# Exploring a minibinder for methylated-DNA--protein-cysteine methyltransferase

Target, methylated-DNA--protein-cysteine methyltransferase: MSLYFYQTDIGQIGIREQAGSITQLYFAGDQVPAACTLSETPVQREAARQLSSYLAGSLAEFTLPLAPAGTVFMQQVWTRLCEIPYGTTASYQDIAVKIGKPQAARAVGLANHRNPIPIFIPCHRVIGANGSLTGYRGGLDLKQRLLALEQGRIVERSDYIGK

Starting binder: QLTDDEIIDKIMKAPDGDPEIKEDLLMFFFVWAAENDIDEEKANEMVKGKSAKELYELLKKKRGQ

Backbone model:
């Protein structure tokens, strides 16, 4: 399994890969396993390129091989997250219904928080309402930024004062 | 491939102070509750105020029934 780091508009991002599939995304400050080989693979390079295009607002859909590790329930949740269209959102209840477990909205929220590949599995597109877990691994400021990006509400970077 | 019960047992062997232990146990419990048609309000009452160890014991009991 290989790990490689990229500098991005949202900070340093680690991408972990095994057997040609992405298994983990690390935000700056995340704990990183010590036993990974630090080498860049073609799939990591492609993932970094797509991430850069997405953050620039020029890519709406990822086409990456993903292999997140988790329980059967977690896998069901993450699969449904990938079906939420760019620029839209879903509730924890919406996902619970889609997996055939309409009483499981709180468990869905917990599984959403445990997503090992944020952004590529779009857990930021799930929003809670009534006191469910609303955290995001990359922080709520990042979650809000990604939602605004997808809805065309990004603060234009040309408005920053050039230094 | 680990079963859900093997994962639950591994969670309880993690070092004390792991901030995600209780969240993981709660996730397994709410999945169990949903599979048994227990609404979230009743499920929340069953886990209210429980420690991680108490959640583990409750979860093992319910999943063993």
């Amino acid at each position: 399994m290989s790990l490689y780091f990229y500098q991005t508009d949202i900070g340093q991002i680690g991408i972990r890969e095994q057997a040609g599939s992405i298994t983990q995304l690390y935000f700056a400050g995340d704990q990183v396993p010590a036993a990974c080989t630090l080498s860049e693979t073609p799939v990591q390079r492609e993932a970094a390129r797509q991430l850069s295009s997405y953050l620039a607002g020029s890519l709406a859909e990822f086409t990456l091989p993903l292999a997140p590790a988790g329980t059967v329930f977690m896998q069901q949740v993450w699969t449904r997250l990938c079906e939420i269209p760019y620029g839209t959102t879903a509730s924890y209840q919406d996902i619970a219904v889609k997996i055939g477990k309409p009483q499981a909205a709180r468990a869905v929220g917990l599984a959403n928080h445990r997503n090992p590949i944020p952004i590529f599995i779009p857990c930021h597109r799930v929003i809670g309402a009534n006191g469910s877990l609303t955290g995001y691994r990359g922080g709520l400021d990042l979650k809000q930024r990604l939602l605004a990006l997808e809805q065309g509400r990004i603060v234009e970077r040309s408005d920053y004062i050039g230094k | 491939q680990l079963t859900d019960d093997e994962i639950i047992d591994k969670i309880m062997k993690a070092p004390d102070g792991d901030p995600e232990i209780k969240e993981d146990l709660l996730m397994f419990f709410f999945v169990w509750a949903a599979e048994n048609d227990i609404d979230e309000e009743k499920a929340n009452e069953m886990v209210k105020g429980k420690s991680a160890k108490e959640l583990y014991e409750l979860l093992k009991k319910k999943r063993g029934q």

All structures and binding outcomes here are computed predictions, with no measurements behind them.

## 1. Ile7 to Val, Phe30 to Val

Do these substitutions make the binder less effective than the reference, the best design so far?

Result: Yes, it is predicted to be far less effective. In the starting binder, Ile7 touches target Thr71, while Phe30, on the second helix, rests against target Arg106 and Ala107. The variant has no reliable pose, perhaps because the smaller valines cover too little surface.

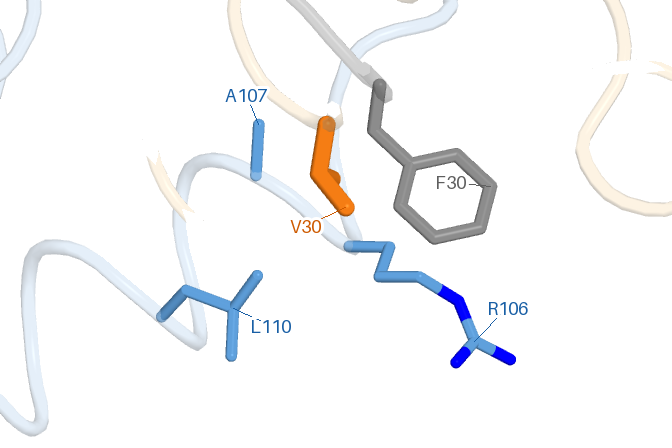
Phe30 to Val beside Arg106, Ala107 and Leu110, with the old side chain gray, the new one orange and target residues blue. The close-ups each come from a single predicted structure, whose polar contacts are dashed; the description keeps to bonds found in a majority of the models.

## 2. Phe30 to Met, Glu40 to Ile

Does this pair improve, impair or maintain binding?

Result: It likely impairs it. Glu40, on the binder's third helix, lies against target Arg106 and hydrogen-bonds to its backbone. Isoleucine's side chain cannot make that bond, and methionine lacks Phe30's flat ring. Either could matter, but the pose is uncertain.

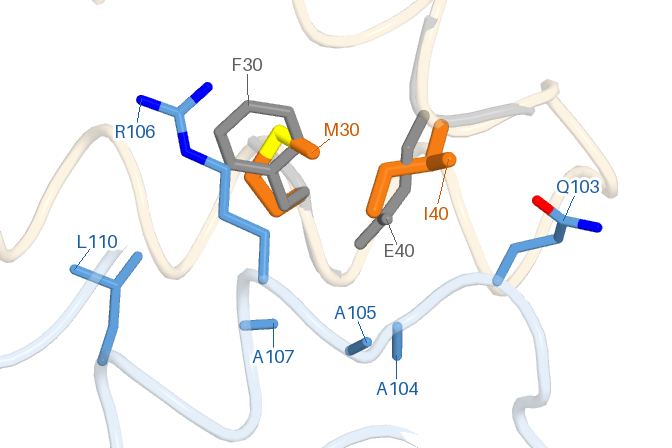
Phe30 to Met and Glu40 to Ile near target Arg106 and Ala107.

## 3. Met27 to Trp, Val31 to Gln

Do these substitutions raise binding?

Result: They don't; predicted binding drops sharply. Binder Met27 nestles against target Met74, Leu110 and Ala111, and neighbouring Val31 meets target Phe73. No convincing complex emerges. Tryptophan may crowd this hydrophobic patch, and polar glutamine may suit it poorly.

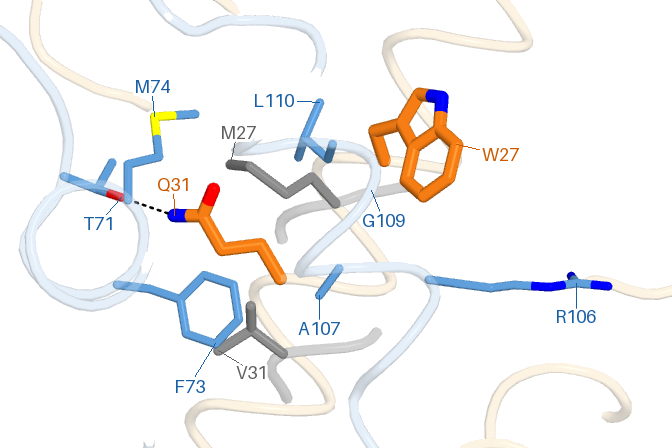
Met27 to Trp and Val31 to Gln near target Phe73, Met74 and Leu110.

## 4. Glu20 to Trp, Glu35 to Gln

What follows for target engagement?

Result: Probably stronger engagement, and this variant becomes the reference. On the binder's second helix, Glu20 formed a salt bridge with target Arg114, and Glu35 with target Lys101. Now Trp20 lies against target His113 and Arg114, while Gln35 only grazes Lys101. Binder Glu23 also gains contact with target Leu110. Aromatic rings pair well with histidine and arginine, which may outweigh the lost bridges.

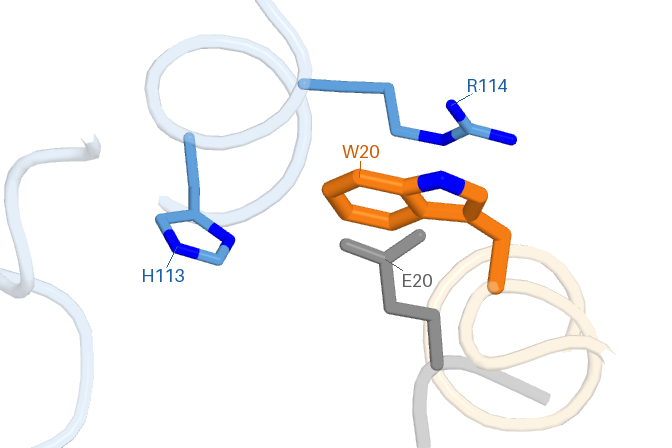
Glu20 to Trp beside target His113 and Arg114.

## 5. Leu26 to Met, Phe30 to His

Does this variant hold onto the target as well as the reference?

Result: No, it is predicted to hold on far less well. Binder Leu26 only brushes target Leu110, whereas Phe30 sits against target Arg106 and Ala107. Histidine's smaller, more polar ring is a plausible culprit, though the variant has no dependable pose to inspect.

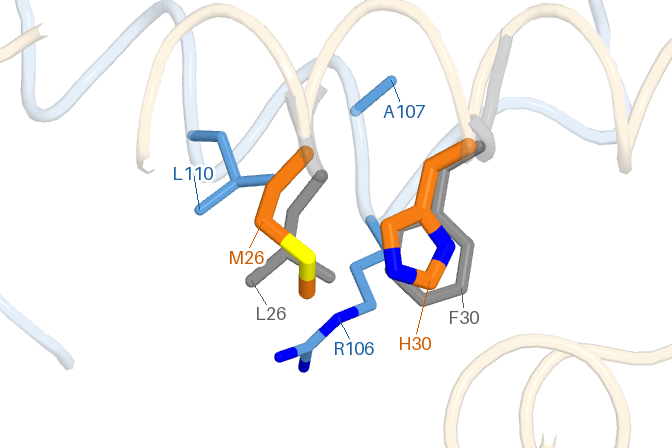
Leu26 to Met and Phe30 to His near target Arg106, Ala107 and Leu110.

## 6. Ile21 to Val, Glu40 to Asp

What is the predicted effect on binding?

Result: Negative. Neither residue at binder position 21 makes lasting target contact. Asp40, a carbon shorter than glutamate, loses the backbone hydrogen bond to target Arg106 and only skims it, Gln103 and Ala105. Binder Met27 also loses touch with target Ala107. Shorter reach may contribute to the decline.

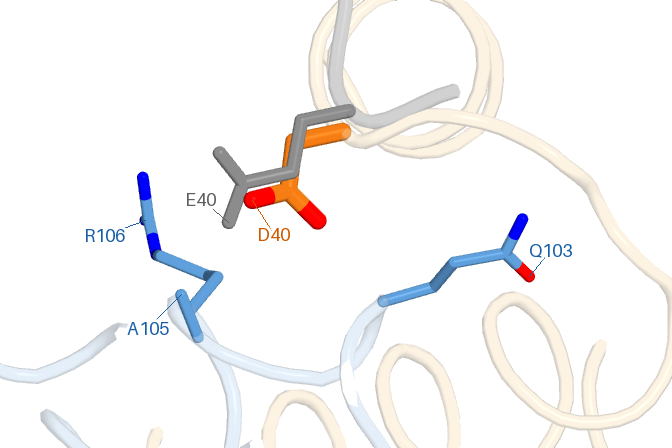
Glu40 to Asp near target Gln103, Ala105 and Arg106.

## 7. Asp24 to Glu, Asn44 to Glu

Does this pair make the binder less effective?

Result: Yes, much less effective in the prediction. Glu24 keeps Asp24's salt bridge to target Arg114 and adds packing there. On the third helix, Glu44 replaces Asn44's hydrogen bond to target Arg106 with a salt bridge. Binder Met27 loses contact with target Ala107, but the contacts hardly explain so large a fall.

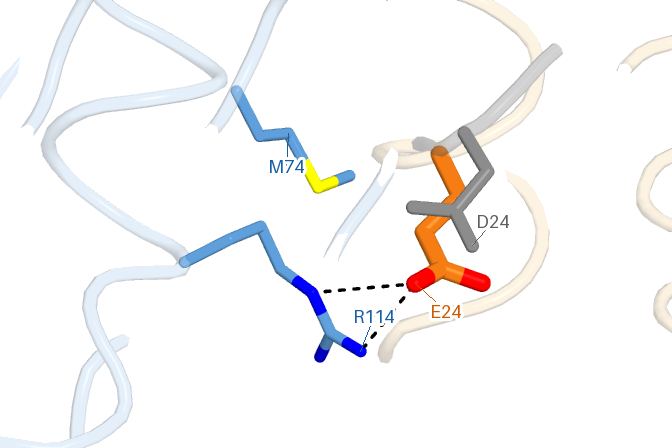
Asp24 to Glu near target Met74 and Arg114.

## 8. Trp20 to Glu, Ala34 to Asp

Is binding improved, impaired or maintained?

Result: It is likely impaired, and severely. Glu20 regains its salt bridge to target Arg114 but gives up tryptophan's contact with His113. Asp34 keeps alanine's contacts with target Gln103 and Ala104, reaches Lys101 and hydrogen-bonds to the Gln103 backbone. Losing the ring, or confining a charge against this loop, may cost more than those bonds return.

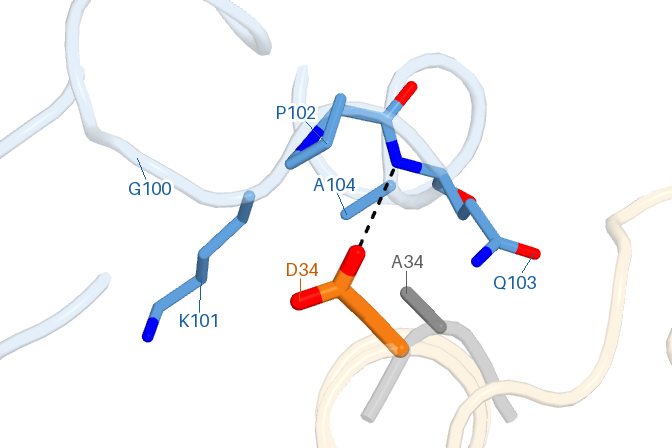
Ala34 to Asp beside target Lys101, Gln103 and Ala104.

## 9. Phe28 to Trp, Glu40 to Asp

Do these substitutions strengthen binding?

Result: They don't; predicted binding is much weaker, and the pose is unresolved. Binder Phe28 rests on target Thr71, where tryptophan may be too bulky. Asp40 fell short of the target's Arg106 backbone in variant 6, so it may share the blame.

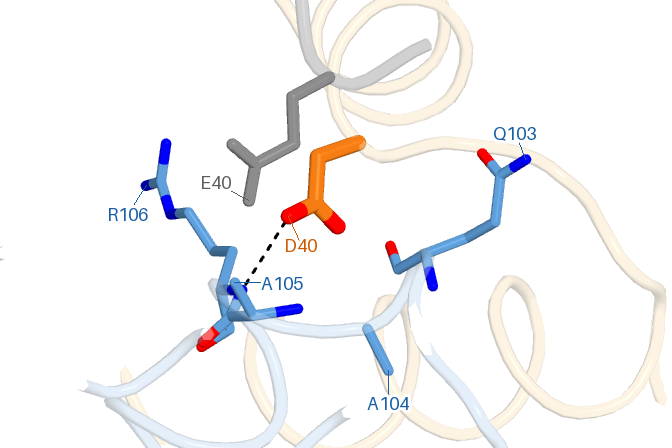
Glu40 to Asp near target Gln103, Ala104 and Arg106.

## 10. Phe30 to Tyr, Val31 to Ala

How does target engagement respond?

Result: It is probably far weaker. Tyrosine adds a hydroxyl to the ring that meets target Arg106 and Ala107, and alanine trims the side chain touching target Phe73. An unsatisfied hydroxyl or a gap could each hurt, but no trustworthy pose distinguishes them.

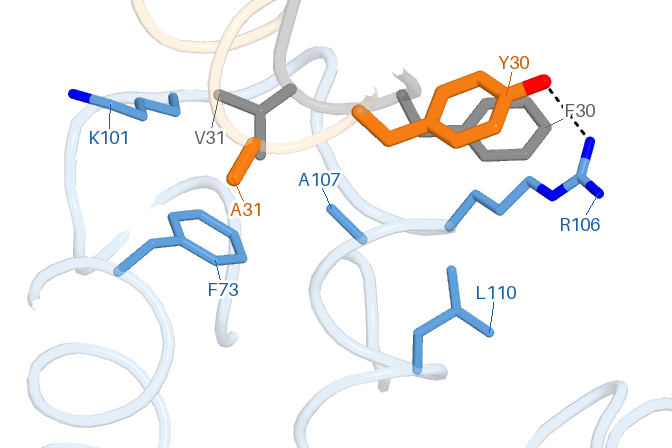
Phe30 to Tyr and Val31 to Ala near target Phe73, Arg106 and Ala107.

## 11. Phe30 to Leu, Glu40 to Asp

Does this variant grip the target as well as the reference?

Result: No, its predicted grip is much poorer. Leu30 still touches target Arg106 but loses Ala107, and Asp40 again misses the backbone hydrogen bond. Binder Leu26 settles against target Leu110, apparently without compensating. Hydrophobicity alone may not be enough at position 30.

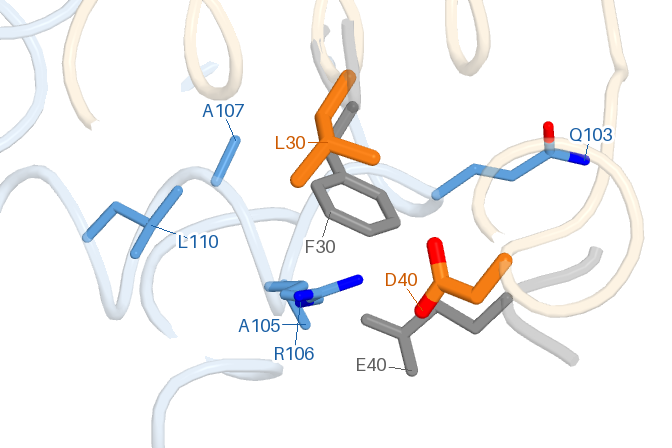
Phe30 to Leu and Glu40 to Asp near target Arg106, Ala107 and Leu110.

## 12. Met27 to Ile, Asp37 to Gly

How does this pair affect predicted binding?

Result: Positively, and both substitutions enter the reference. Ile27 keeps methionine's contacts with target Phe73, Leu110 and Ala111, dropping Met74 and Ala107 but adding Arg114. Position 37, in a binder loop, only grazes target Gln103 before and after. Binder Glu40 loses its backbone hydrogen bond to target Arg106, so that bond appears dispensable. Less flexible isoleucine may fit well, or glycine may ease the loop's turn.

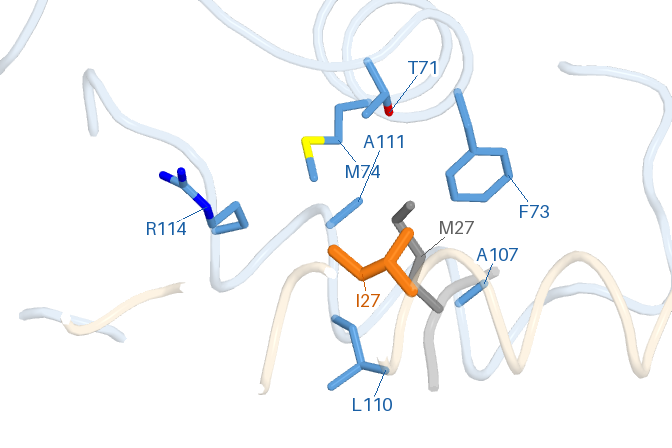
Met27 to Ile among target Phe73, Leu110, Ala111 and Arg114.

## 13. Ile27 to Phe, Glu40 to Met

Is the binder less effective with these substitutions?

Result: Yes, it is computed to be far less effective, with no credible pose. Binder Glu40 by now only brushes target Arg106, whereas Ile27 sits among target Phe73, Leu110, Ala111 and Arg114. As with tryptophan earlier, an aromatic ring may overfill that space.

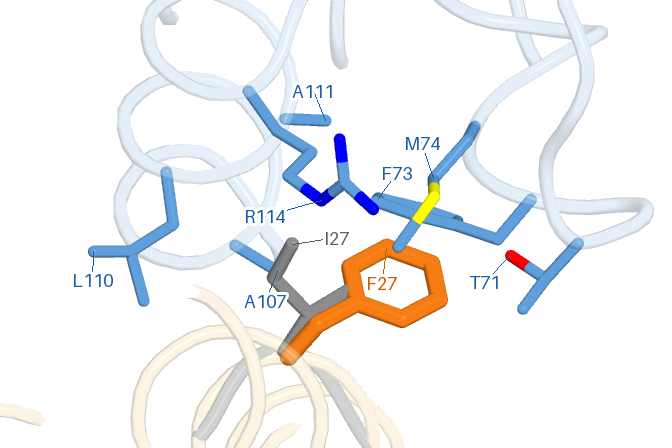
Ile27 to Phe, laid onto the reference's pose, near target Phe73, Leu110 and Ala111.

## 14. Ile7 to Gln, Asp24 to Asn

Do these substitutions help, harm or preserve binding?

Result: They likely harm it greatly. Ile7, on the binder's first helix, now scarcely reaches target Thr71, but Asp24 forms a salt bridge with target Arg114. Neutral asparagine cannot do so, and glutamine might disturb the binder's own packing. The modelled pose is too uncertain to tell.

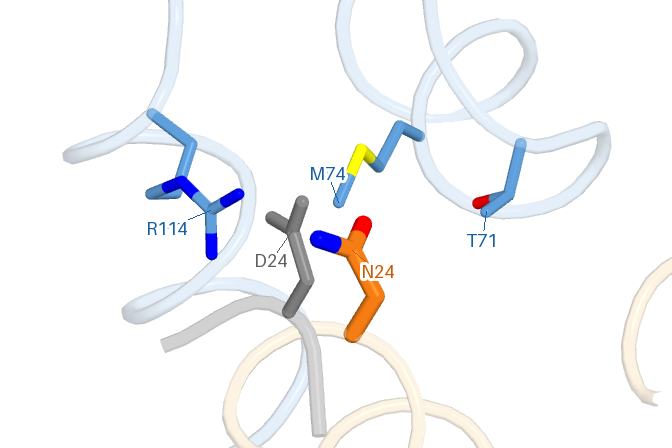
Asp24 to Asn near target Thr71, Met74 and Arg114.

## 15. Ile7 to Tyr, Gln35 to Glu

Does this pair raise binding?

Result: It doesn't; predicted binding is about level, so the reference stays. Tyr7 turns a glancing contact into packing against target Gly70 and Thr71 and hydrogen-bonds to Arg114. Glu35 restores the salt bridge to target Lys101. These additions may merely repay the cost of shedding water from polar groups.

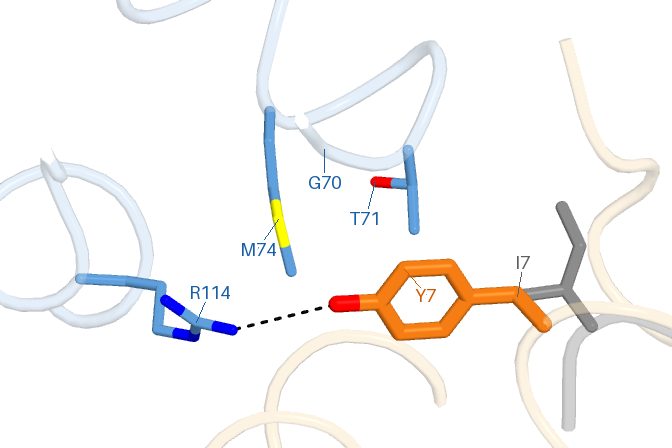
Ile7 to Tyr near target Gly70, Thr71 and Arg114.

## 16. Ala34 to Phe, Glu40 to Gln

What becomes of target engagement?

Result: It probably weakens greatly, and no clear pose is found. Binder Ala34 sits against target Gln103 and Ala104, where a phenyl ring may lack room. Gln40 also removes a negative charge near target Arg106.

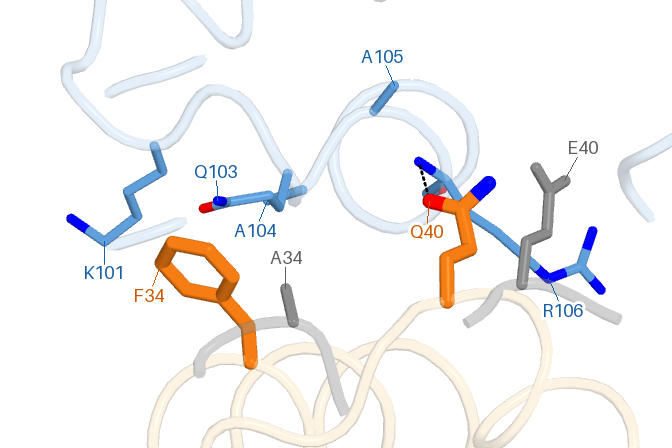
Ala34 to Phe and Glu40 to Gln near target Gln103, Ala104 and Arg106.

## 17. Trp20 to Tyr, Asp24 to Ser

Does this variant hold on as well as the reference?

Result: No, its predicted hold is far weaker. In the reference, Trp20 spans target His113, Arg114 and Arg137, while the smaller Tyr20 meets only Arg114. Ser24 loses the salt bridge and hardly touches that arginine. Both losses plausibly contribute.

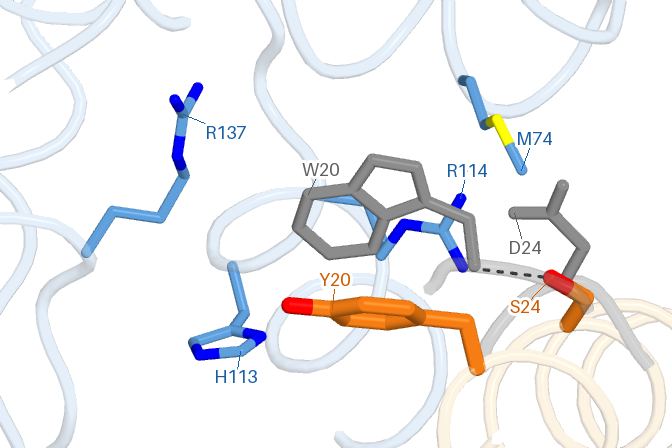
Trp20 to Tyr and Asp24 to Ser near target His113, Arg114 and Arg137.

## 18. Phe30 to Lys, Ala34 to His

What is the predicted effect?

Result: Negative, and strongly so. Binder Phe30 covers target Arg106, Ala107 and Leu110, and lysine would bring a like charge beside that arginine. Histidine may also crowd target Gln103 and Ala104. Without a reliable pose, both explanations are tentative.

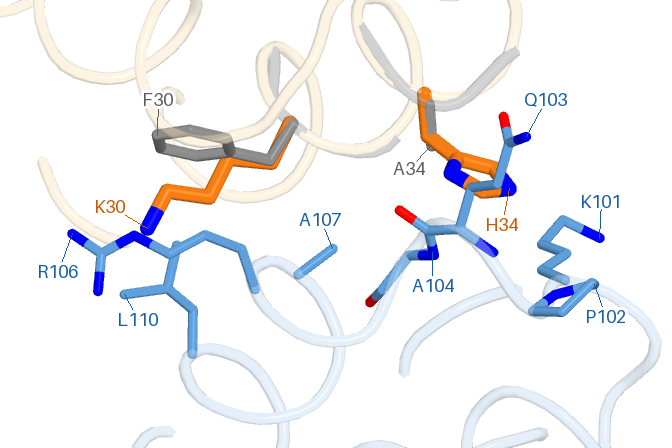
Phe30 to Lys and Ala34 to His, laid onto the reference's pose, near target Gln103, Ala104, Arg106 and Leu110.

## What the predictions favor

The best design is variant 12, carrying Trp20, Ile27, Gln35 and Gly37. It is predicted to bind far better than the start, with a confidently modelled interface.

Final binder: QLTDDEIIDKIMKAPDGDPWIKEDLLIFFFVWAAQNGIDEEKANEMVKGKSAKELYELLKKKRGQ

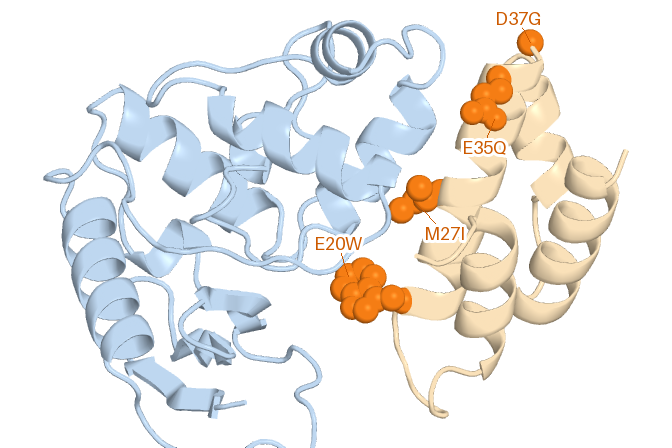
The final complex, with the target pale blue, the binder pale orange and side chains that differ from the start as orange spheres.

Substitutions came in pairs, so preferences at single positions are inferences. The binder's second helix carries most of the interface. At one end, the predictions favor a broad tryptophan at 20 against target His113, Arg114 and Arg137, and a short, acidic aspartate at 24 paired with Arg114. Binder Glu23 adds a hydrogen bond to target His113.

In the middle, they favor a moderately sized aliphatic residue at 27 against target Phe73, Leu110 and Ala111, Phe28 on target Thr71, and Val31 on target Phe73. Position 30 appears to need phenylalanine over target Arg106, Ala107 and Leu110, since every variant replacing it fares worse. Further along, small Ala34 suits target Gln103 and Ala104, and binder Asn44 hydrogen-bonds to target Arg106.

The predictions discourage aromatic rings at 27, bulk or charge at 34, and neutral residues at 24. Variants replacing Glu40 also fare worse, although its final contact is slight. Extra salt bridges bring no dependable gain: this target appears to favor well-fitted packing around the Asp24 charge pair.